The bacterial cell division protein ZapA, here from Bacteroidota, poses two chemical problems at one site. Its helices offer a largely nonpolar surface that calls for well-fitted side chains, while a neighbouring strand offers backbone hydrogen bonds flanked by charged residues. A binder has to satisfy both, and the starting design, a 77-residue minibinder, meets them with its second and third helices and its second strand. All structures and binding outcomes here are computed predictions, not measurements.

Target sequence: MATTYQEEGKNLKINVFIADEKYAILIPRNEHQSDEEEIIRRSAKRVNDAIRELESVQKGITRVNSLAMVALQLAVNLSKLSAAHQSRENDIEKSLRELEAELGEEVKRINEYISKE

Starting binder: MKSPKEEFESLSDERKAVAAIIAFLSALNGGPVGVAPPIVDKDGILEIYIYDDDDDDDDEAEALYKIMVDFVKKLLQ

Every change is to the binder and is made on the current lead, which at first is the starting design.

Trial 1. If Glu14Asn is made, binding to the target is likely to be far poorer. In the binder's second helix, Glu14 rests against target Leu67, close to the like charge of target Glu21. Asparagine removes that charge, yet the complex can no longer be placed reliably. The shorter side chain may lack the reach this position needs. The change is dropped.

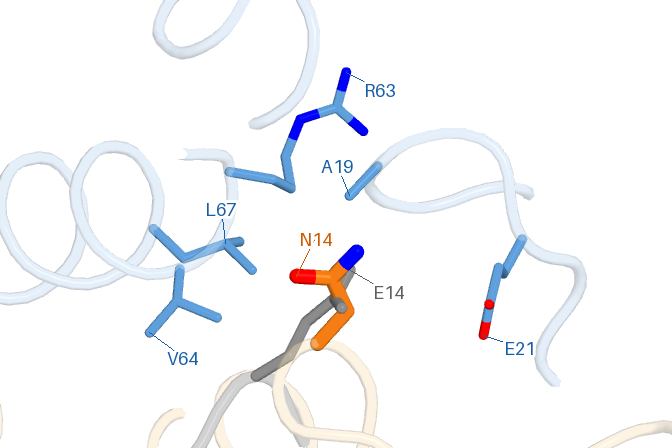
Glu14Asn near target Ala19, Glu21 and Leu67, with the old side chain in gray, the new one in orange and target residues in blue. Only one of the repeated predictions is pictured each time, with dashes for its possible hydrogen bonds; the text counts only contacts that most of the models share.

Trial 2. Bearing Asp13Leu/Leu28Tyr/Ile50Lys/Leu76Ala, the binder is predicted to bind less strongly. In the lead, Asp13 touches target Val64, Leu28 covers target Leu74, Asn77 and Leu78, Ile50 lies on target Ile25 and Ile27, and Leu76 meets target Ala68, Met69 and Leu72. The variant has no dependable binding geometry. Adding bulk, introducing charge and trimming a leucine could each disturb these mostly nonpolar contacts, so no single cause stands out. The lead stays.

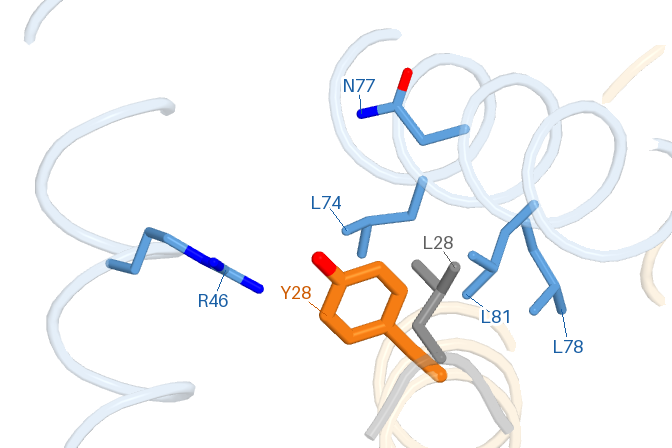
Leu28Tyr beside target Leu74, Asn77, Leu78 and Leu81.

Trial 3. As I read the prediction, Leu75Gln is a large gain for binding. Leu75, in the third helix, lies against target Val64 and Ala68. Glutamine keeps both contacts and adds a hydrogen bond to target Asn65. Its methylenes appear to replace the leucine's packing while its amide suits the polar neighbour. Binder Leu76 also reaches target Asn65, and binder Tyr49 reaches target Asn11. This becomes the current lead.

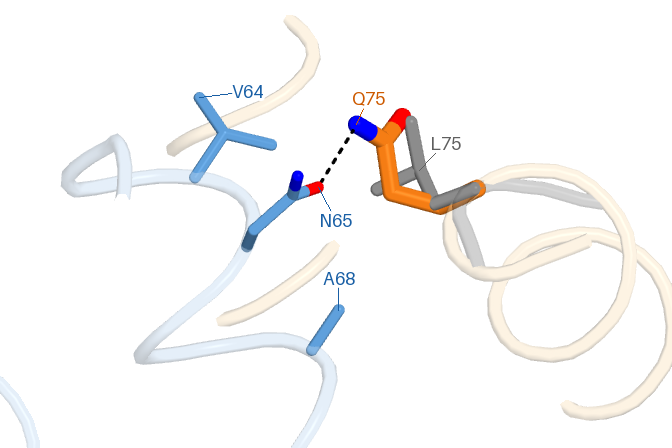
Leu75Gln with target Val64, Asn65 and Ala68, the old binder overlaid on the new pose.

Trial 4. For Glu14Met/Phe24His/Ala27Pro/Leu28Ala, the model expects binding to fall sharply. All sit in the second helix, where Glu14 meets target Leu67 and the others cover the target surface from Ala71 to Leu78. No trustworthy pose emerges. Histidine is more polar than phenylalanine, alanine offers less surface than leucine, and proline can distort a helix, but their effects cannot be separated here. None is kept.

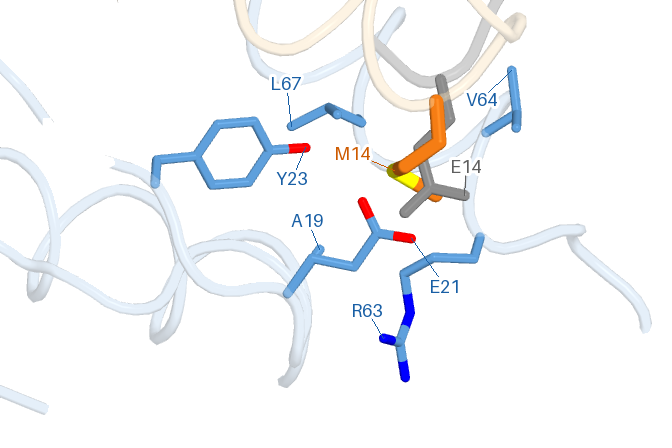
Glu14Met near target Ala19, Glu21, Tyr23 and Leu67.

Trial 5. Should Glu14Leu/Ile21Ser/Ile22Asp/Ile50Val be adopted, the target is expected to be held far more weakly. Binder Ile21 nestles among target Val47, Leu67, Val70, Ala71 and Leu74, and binder Ile22 lies on target Ile18 and Ile25. Putting a hydroxyl and a carboxylate into such oily surroundings is a plausible reason the pose becomes uncertain, although the changes at 14 and 50 also affect contact residues. The lead is unchanged.

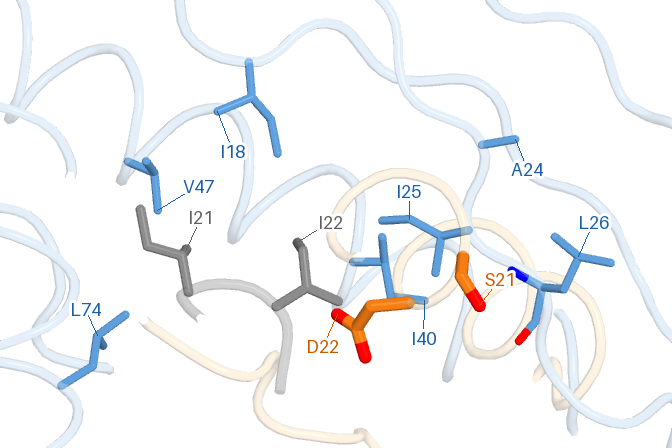
Ile21Ser/Ile22Asp among target Ile18, Ile25, Val47 and Leu74, with the variant overlaid on the earlier design's pose.

Trial 6. The binder bearing Glu14Gln/Phe24Leu/Val33Lys/Tyr49Arg is predicted to stick to the target better than the current lead. Gln14 retains the contact with target Leu67 and hydrogen bonds to the backbone of target Ala19. It has glutamate's length without the charge, which may explain how it fits where asparagine does not. Leu24 covers target Ala71, Leu74 and Ala75 just as phenylalanine does. Arg49 stays on target Leu26 but gives up the tyrosine's packing and hydrogen bond with target Asn11, while loop position 33 makes no lasting contact in either form. Binder Arg15 also settles against target Glu21 and Tyr23. The gain belongs to the whole set, which is carried forward.

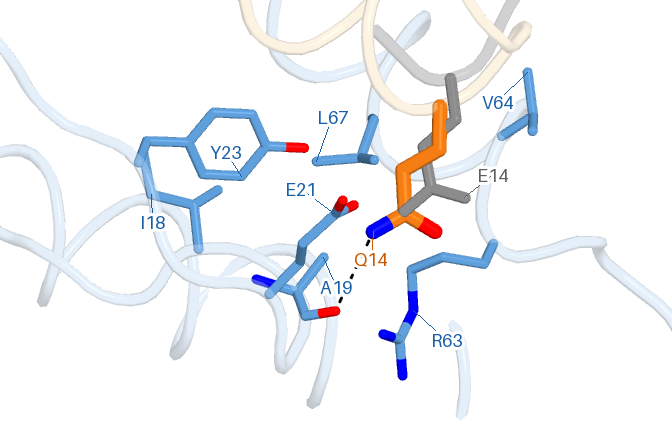
Glu14Gln with target Ala19, Glu21, Tyr23 and Leu67.

Trial 7. If Ala27Pro is made, binding is likely to be much poorer. Ala27 touches target Leu78, and proline loses that contact. Binder Ile21 and Leu24 also come away from target Leu74, and binder Ile22 from target Ile25. Proline lacks the backbone NH that a helix uses for hydrogen bonding, so the spreading losses suggest a disturbed second helix. Alanine stays.

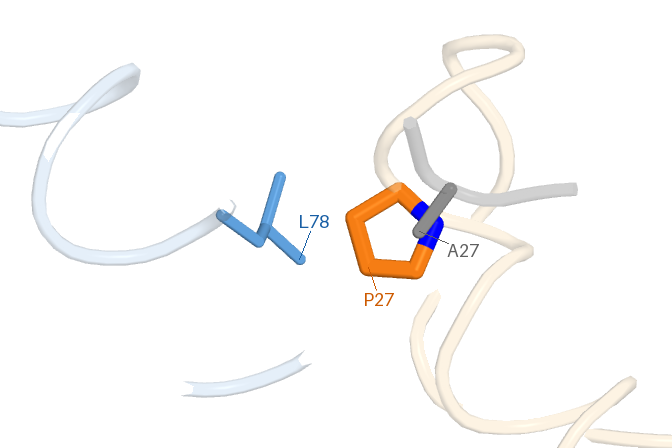
Ala27Pro next to target Leu78.

Trial 8. Bearing Leu25Ser/Asp58Arg/Tyr65Met, the binder is modelled to bind more strongly. Leu25 in the second helix sits on target Ser43 and Leu74, whereas serine only grazes them and target Ile39. In the third helix, Met65 loses the tyrosine's faint contact with target Leu78, and position 58 has no persistent partner before or after. Elsewhere, binder Asp52 gains a hydrogen bond to target Asn30 and binder Leu76 meets target Asn65. The changed residues' own contacts do not explain the improvement. This variant becomes the current lead.

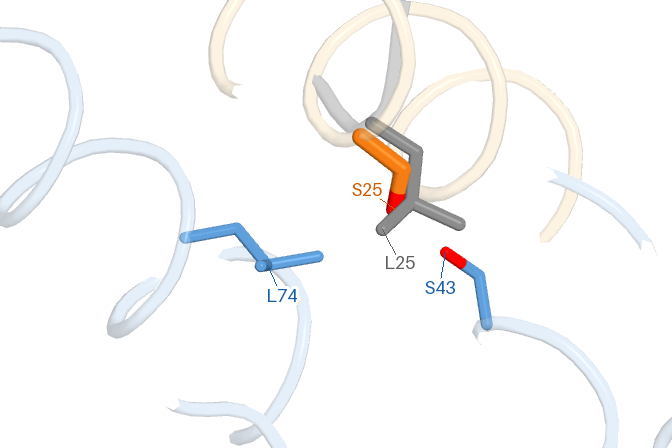
Leu25Ser beside target Ser43 and Leu74, the old binder overlaid on the new pose.

Trial 9. On my reading of the model, Glu47Ile is a loss for binding. Glu47, on the binder's second strand, lies against target Leu26 and forms a salt bridge with target Lys13. Isoleucine preserves the packing but cannot pair with a charge. With nothing else altered, the missing salt bridge is the likely cost. Glutamate is retained.

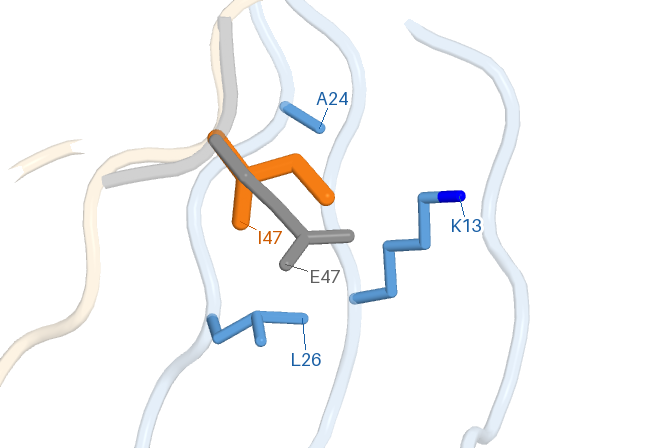
Glu47Ile with target Lys13, Ala24 and Leu26.

Trial 10. For Leu28Val/Asn29Tyr/Leu46Tyr, the model expects binding to fall. Each position keeps its partners: 28 on target Asn77 and Leu78, 29 on target Ile39, and 46 on target Tyr23, with its backbone bonded to target Ala24. However, binder Arg15, Ile21 and Ile45 lose packing against target Glu21, Leu74 and Lys22, respectively. The altered shapes may seat the binder less snugly. The set is dropped.

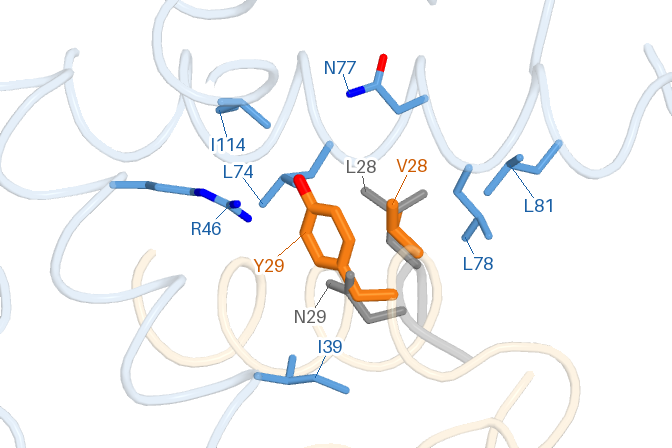
Leu28Val/Asn29Tyr near target Ile39, Leu74, Asn77 and Leu78.

Trial 11. Should Ser26Arg be adopted, the target is predicted to be held about equally tightly. The serine, in the second helix, hydrogen bonds to target Glu36. Arginine makes a salt bridge there instead and lies against target Ile40, while binder Ser25 gains a hydrogen bond to target Ser43. The cost of desolvating and ordering a long charged side chain may offset these additions. The lead keeps serine.

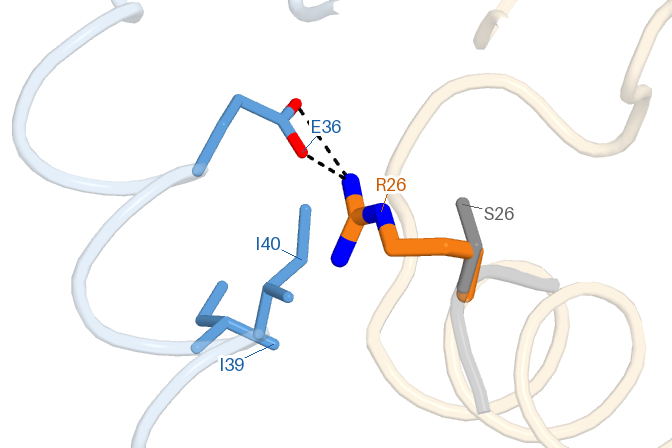
Ser26Arg with target Glu36, Ile39 and Ile40.

Trial 12. The binder bearing Leu28Thr/Ile48Arg/Asp52Glu is expected to stick far worse than the current lead. Ile48 forms backbone hydrogen bonds with target Ala24 and Leu26. Arg48 still touches target Ile25, but those bonds disappear. Thr28 merely brushes the surface around target Leu78, and Glu52 loses the aspartate's contacts with target Pro28 and Asn30. Broken strand pairing is a plausible major cost, though it is not isolated. Nothing is carried forward.

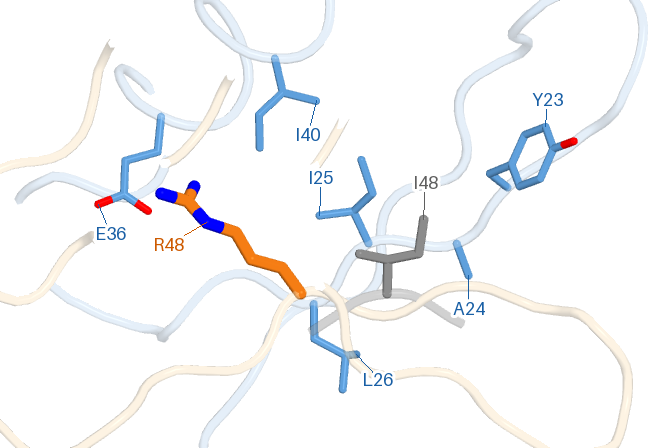
Ile48Arg near target Tyr23, Ala24, Ile25 and Leu26.

Trial 13. If Ala17Gly is made, binding is likely to be poorer. The alanine's methyl group rests on target Leu67, which glycine scarcely reaches. Hydrogen bonds from binder Asp52 to target Asn30 and from binder Lys73 to target Ser95 also vanish, despite some new packing on target Ile92. Lost surface and glycine's weak helix preference probably both contribute. Alanine remains.

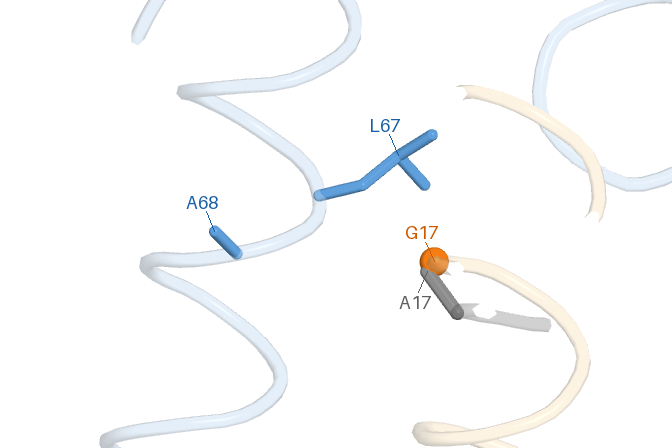
Ala17Gly beside target Leu67 and Ala68.

Trial 14. Bearing Val18Ser/Asp52Asn/Leu76Met, the binder is predicted to bind less strongly. Val18 spans target Ile18, Tyr23 and Leu67, but serine keeps only Tyr23, to which it hydrogen bonds. Asn52 stays on target Pro28 without the bond to target Asn30. Met76 retains the leucine's partners and extends to target Leu103. The added contacts seem insufficient to repay the losses, and the lead stands.

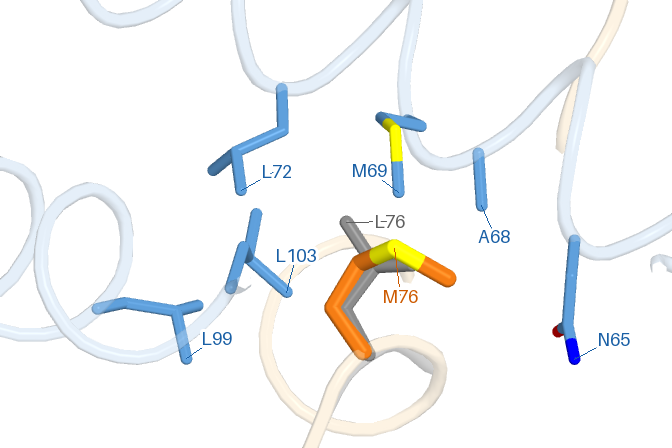
Leu76Met among target Asn65, Ala68, Met69, Leu72 and Leu103.

Trial 15. The way I see the prediction, Gln14Asn/Val18Thr/Ile50Ser/Lys66Phe is a large loss for binding. Asn14 no longer bonds to target Ala19 and hardly reaches target Leu67, again suggesting that it is too short. Thr18 hydrogen bonds to target Tyr23 but leaves Leu67. Ser50 gives up the isoleucine's packing on target Ile25, Pro28, Glu36 and Ile40, along with its backbone bond to target Leu26. Phe66 adds a contact with target Ile92 that lysine lacks, but the set as a whole is dropped.

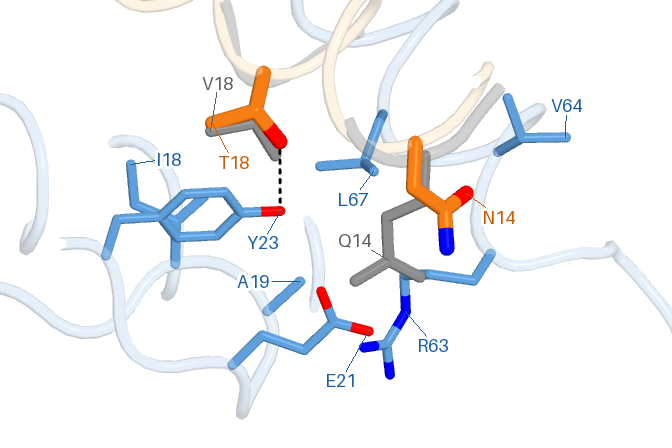
Gln14Asn/Val18Thr near target Ile18, Ala19, Tyr23 and Leu67.

Trial 16. For Val18Gly/Ser26Asn/Ala27Ser/Arg49Phe, the model expects binding to fall. Gly18 only skims the valine's former partners, and Asn26 loses the hydrogen bond to target Glu36. Ser27 still meets target Leu78, while Phe49 keeps target Leu26 and adds target Asn11. The space left at 18 is a reasonable suspect, though it comes with other changes. The lead is retained.

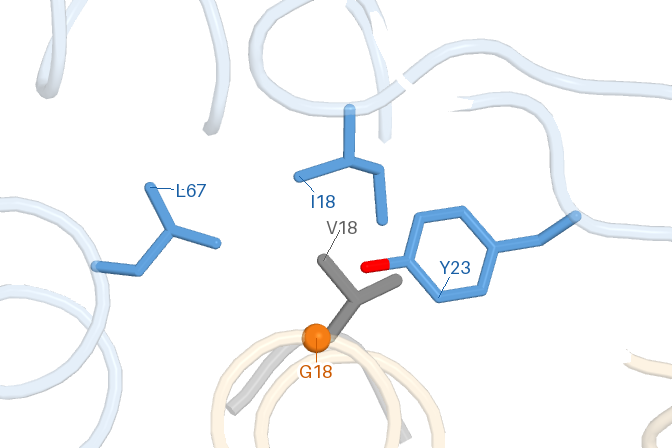
Val18Gly with target Ile18, Tyr23 and Leu67.

The best design overall comes from trial 8 and carries Glu14Gln/Phe24Leu/Leu25Ser/Val33Lys/Tyr49Arg/Asp58Arg/Tyr65Met/Leu75Gln. It is predicted to bind far better than the starting design, with a confidently modelled interface.

Final binder: MKSPKEEFESLSDQRKAVAAIIALSSALNGGPKGVAPPIVDKDGILEIRIYDDDDDDRDEAEALMKIMVDFVKKQLQ

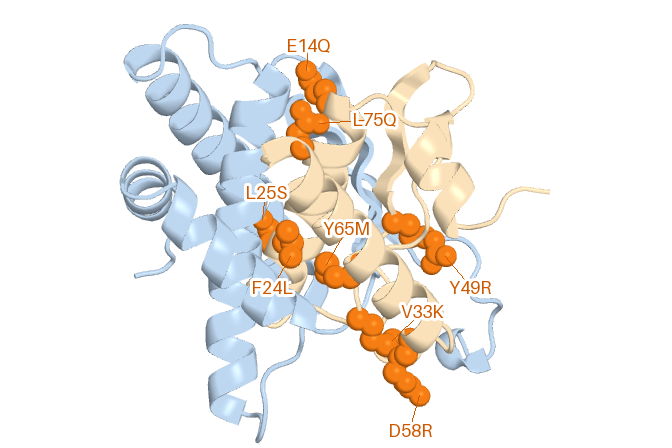
The whole final complex, with the target in pale blue, the binder in pale orange and side chains that differ from the start as orange spheres.

Against this target, the predictions favor an intact second helix with a nonpolar face. Binder Ala17, Val18, Ile21, Ile22, Leu24, Ala27 and Leu28 cover target Ile18, Tyr23, Ile25 and the helical surface from Leu67 to Leu78, with Val72 and Leu76 adding packing from the third helix. Glycine at 17 and proline at 27 are each disfavored on their own. Variants that shrink 18, 21 or 28, or put a polar residue at 18, 21 or 22, also fare worse, always alongside other changes. Position 25, by contrast, accommodates serine.

The predictions also favor backbone pairing of binder 46, 48 and 50 with target Ala24 and Leu26, with isoleucine retained at 48 and 50. Polar side chains suit places where they reach a partner: glutamine at 75 for target Asn65, glutamate at 47 for target Lys13, and, on less direct evidence, aspartate at 52 for target Asn30 and glutamine at 14 for the backbone of target Ala19. Position 26 accepts serine or arginine opposite target Glu36. Asparagine at 14 and losing the charge at 47 are best avoided, and extra contacts alone are no assurance of better predicted binding.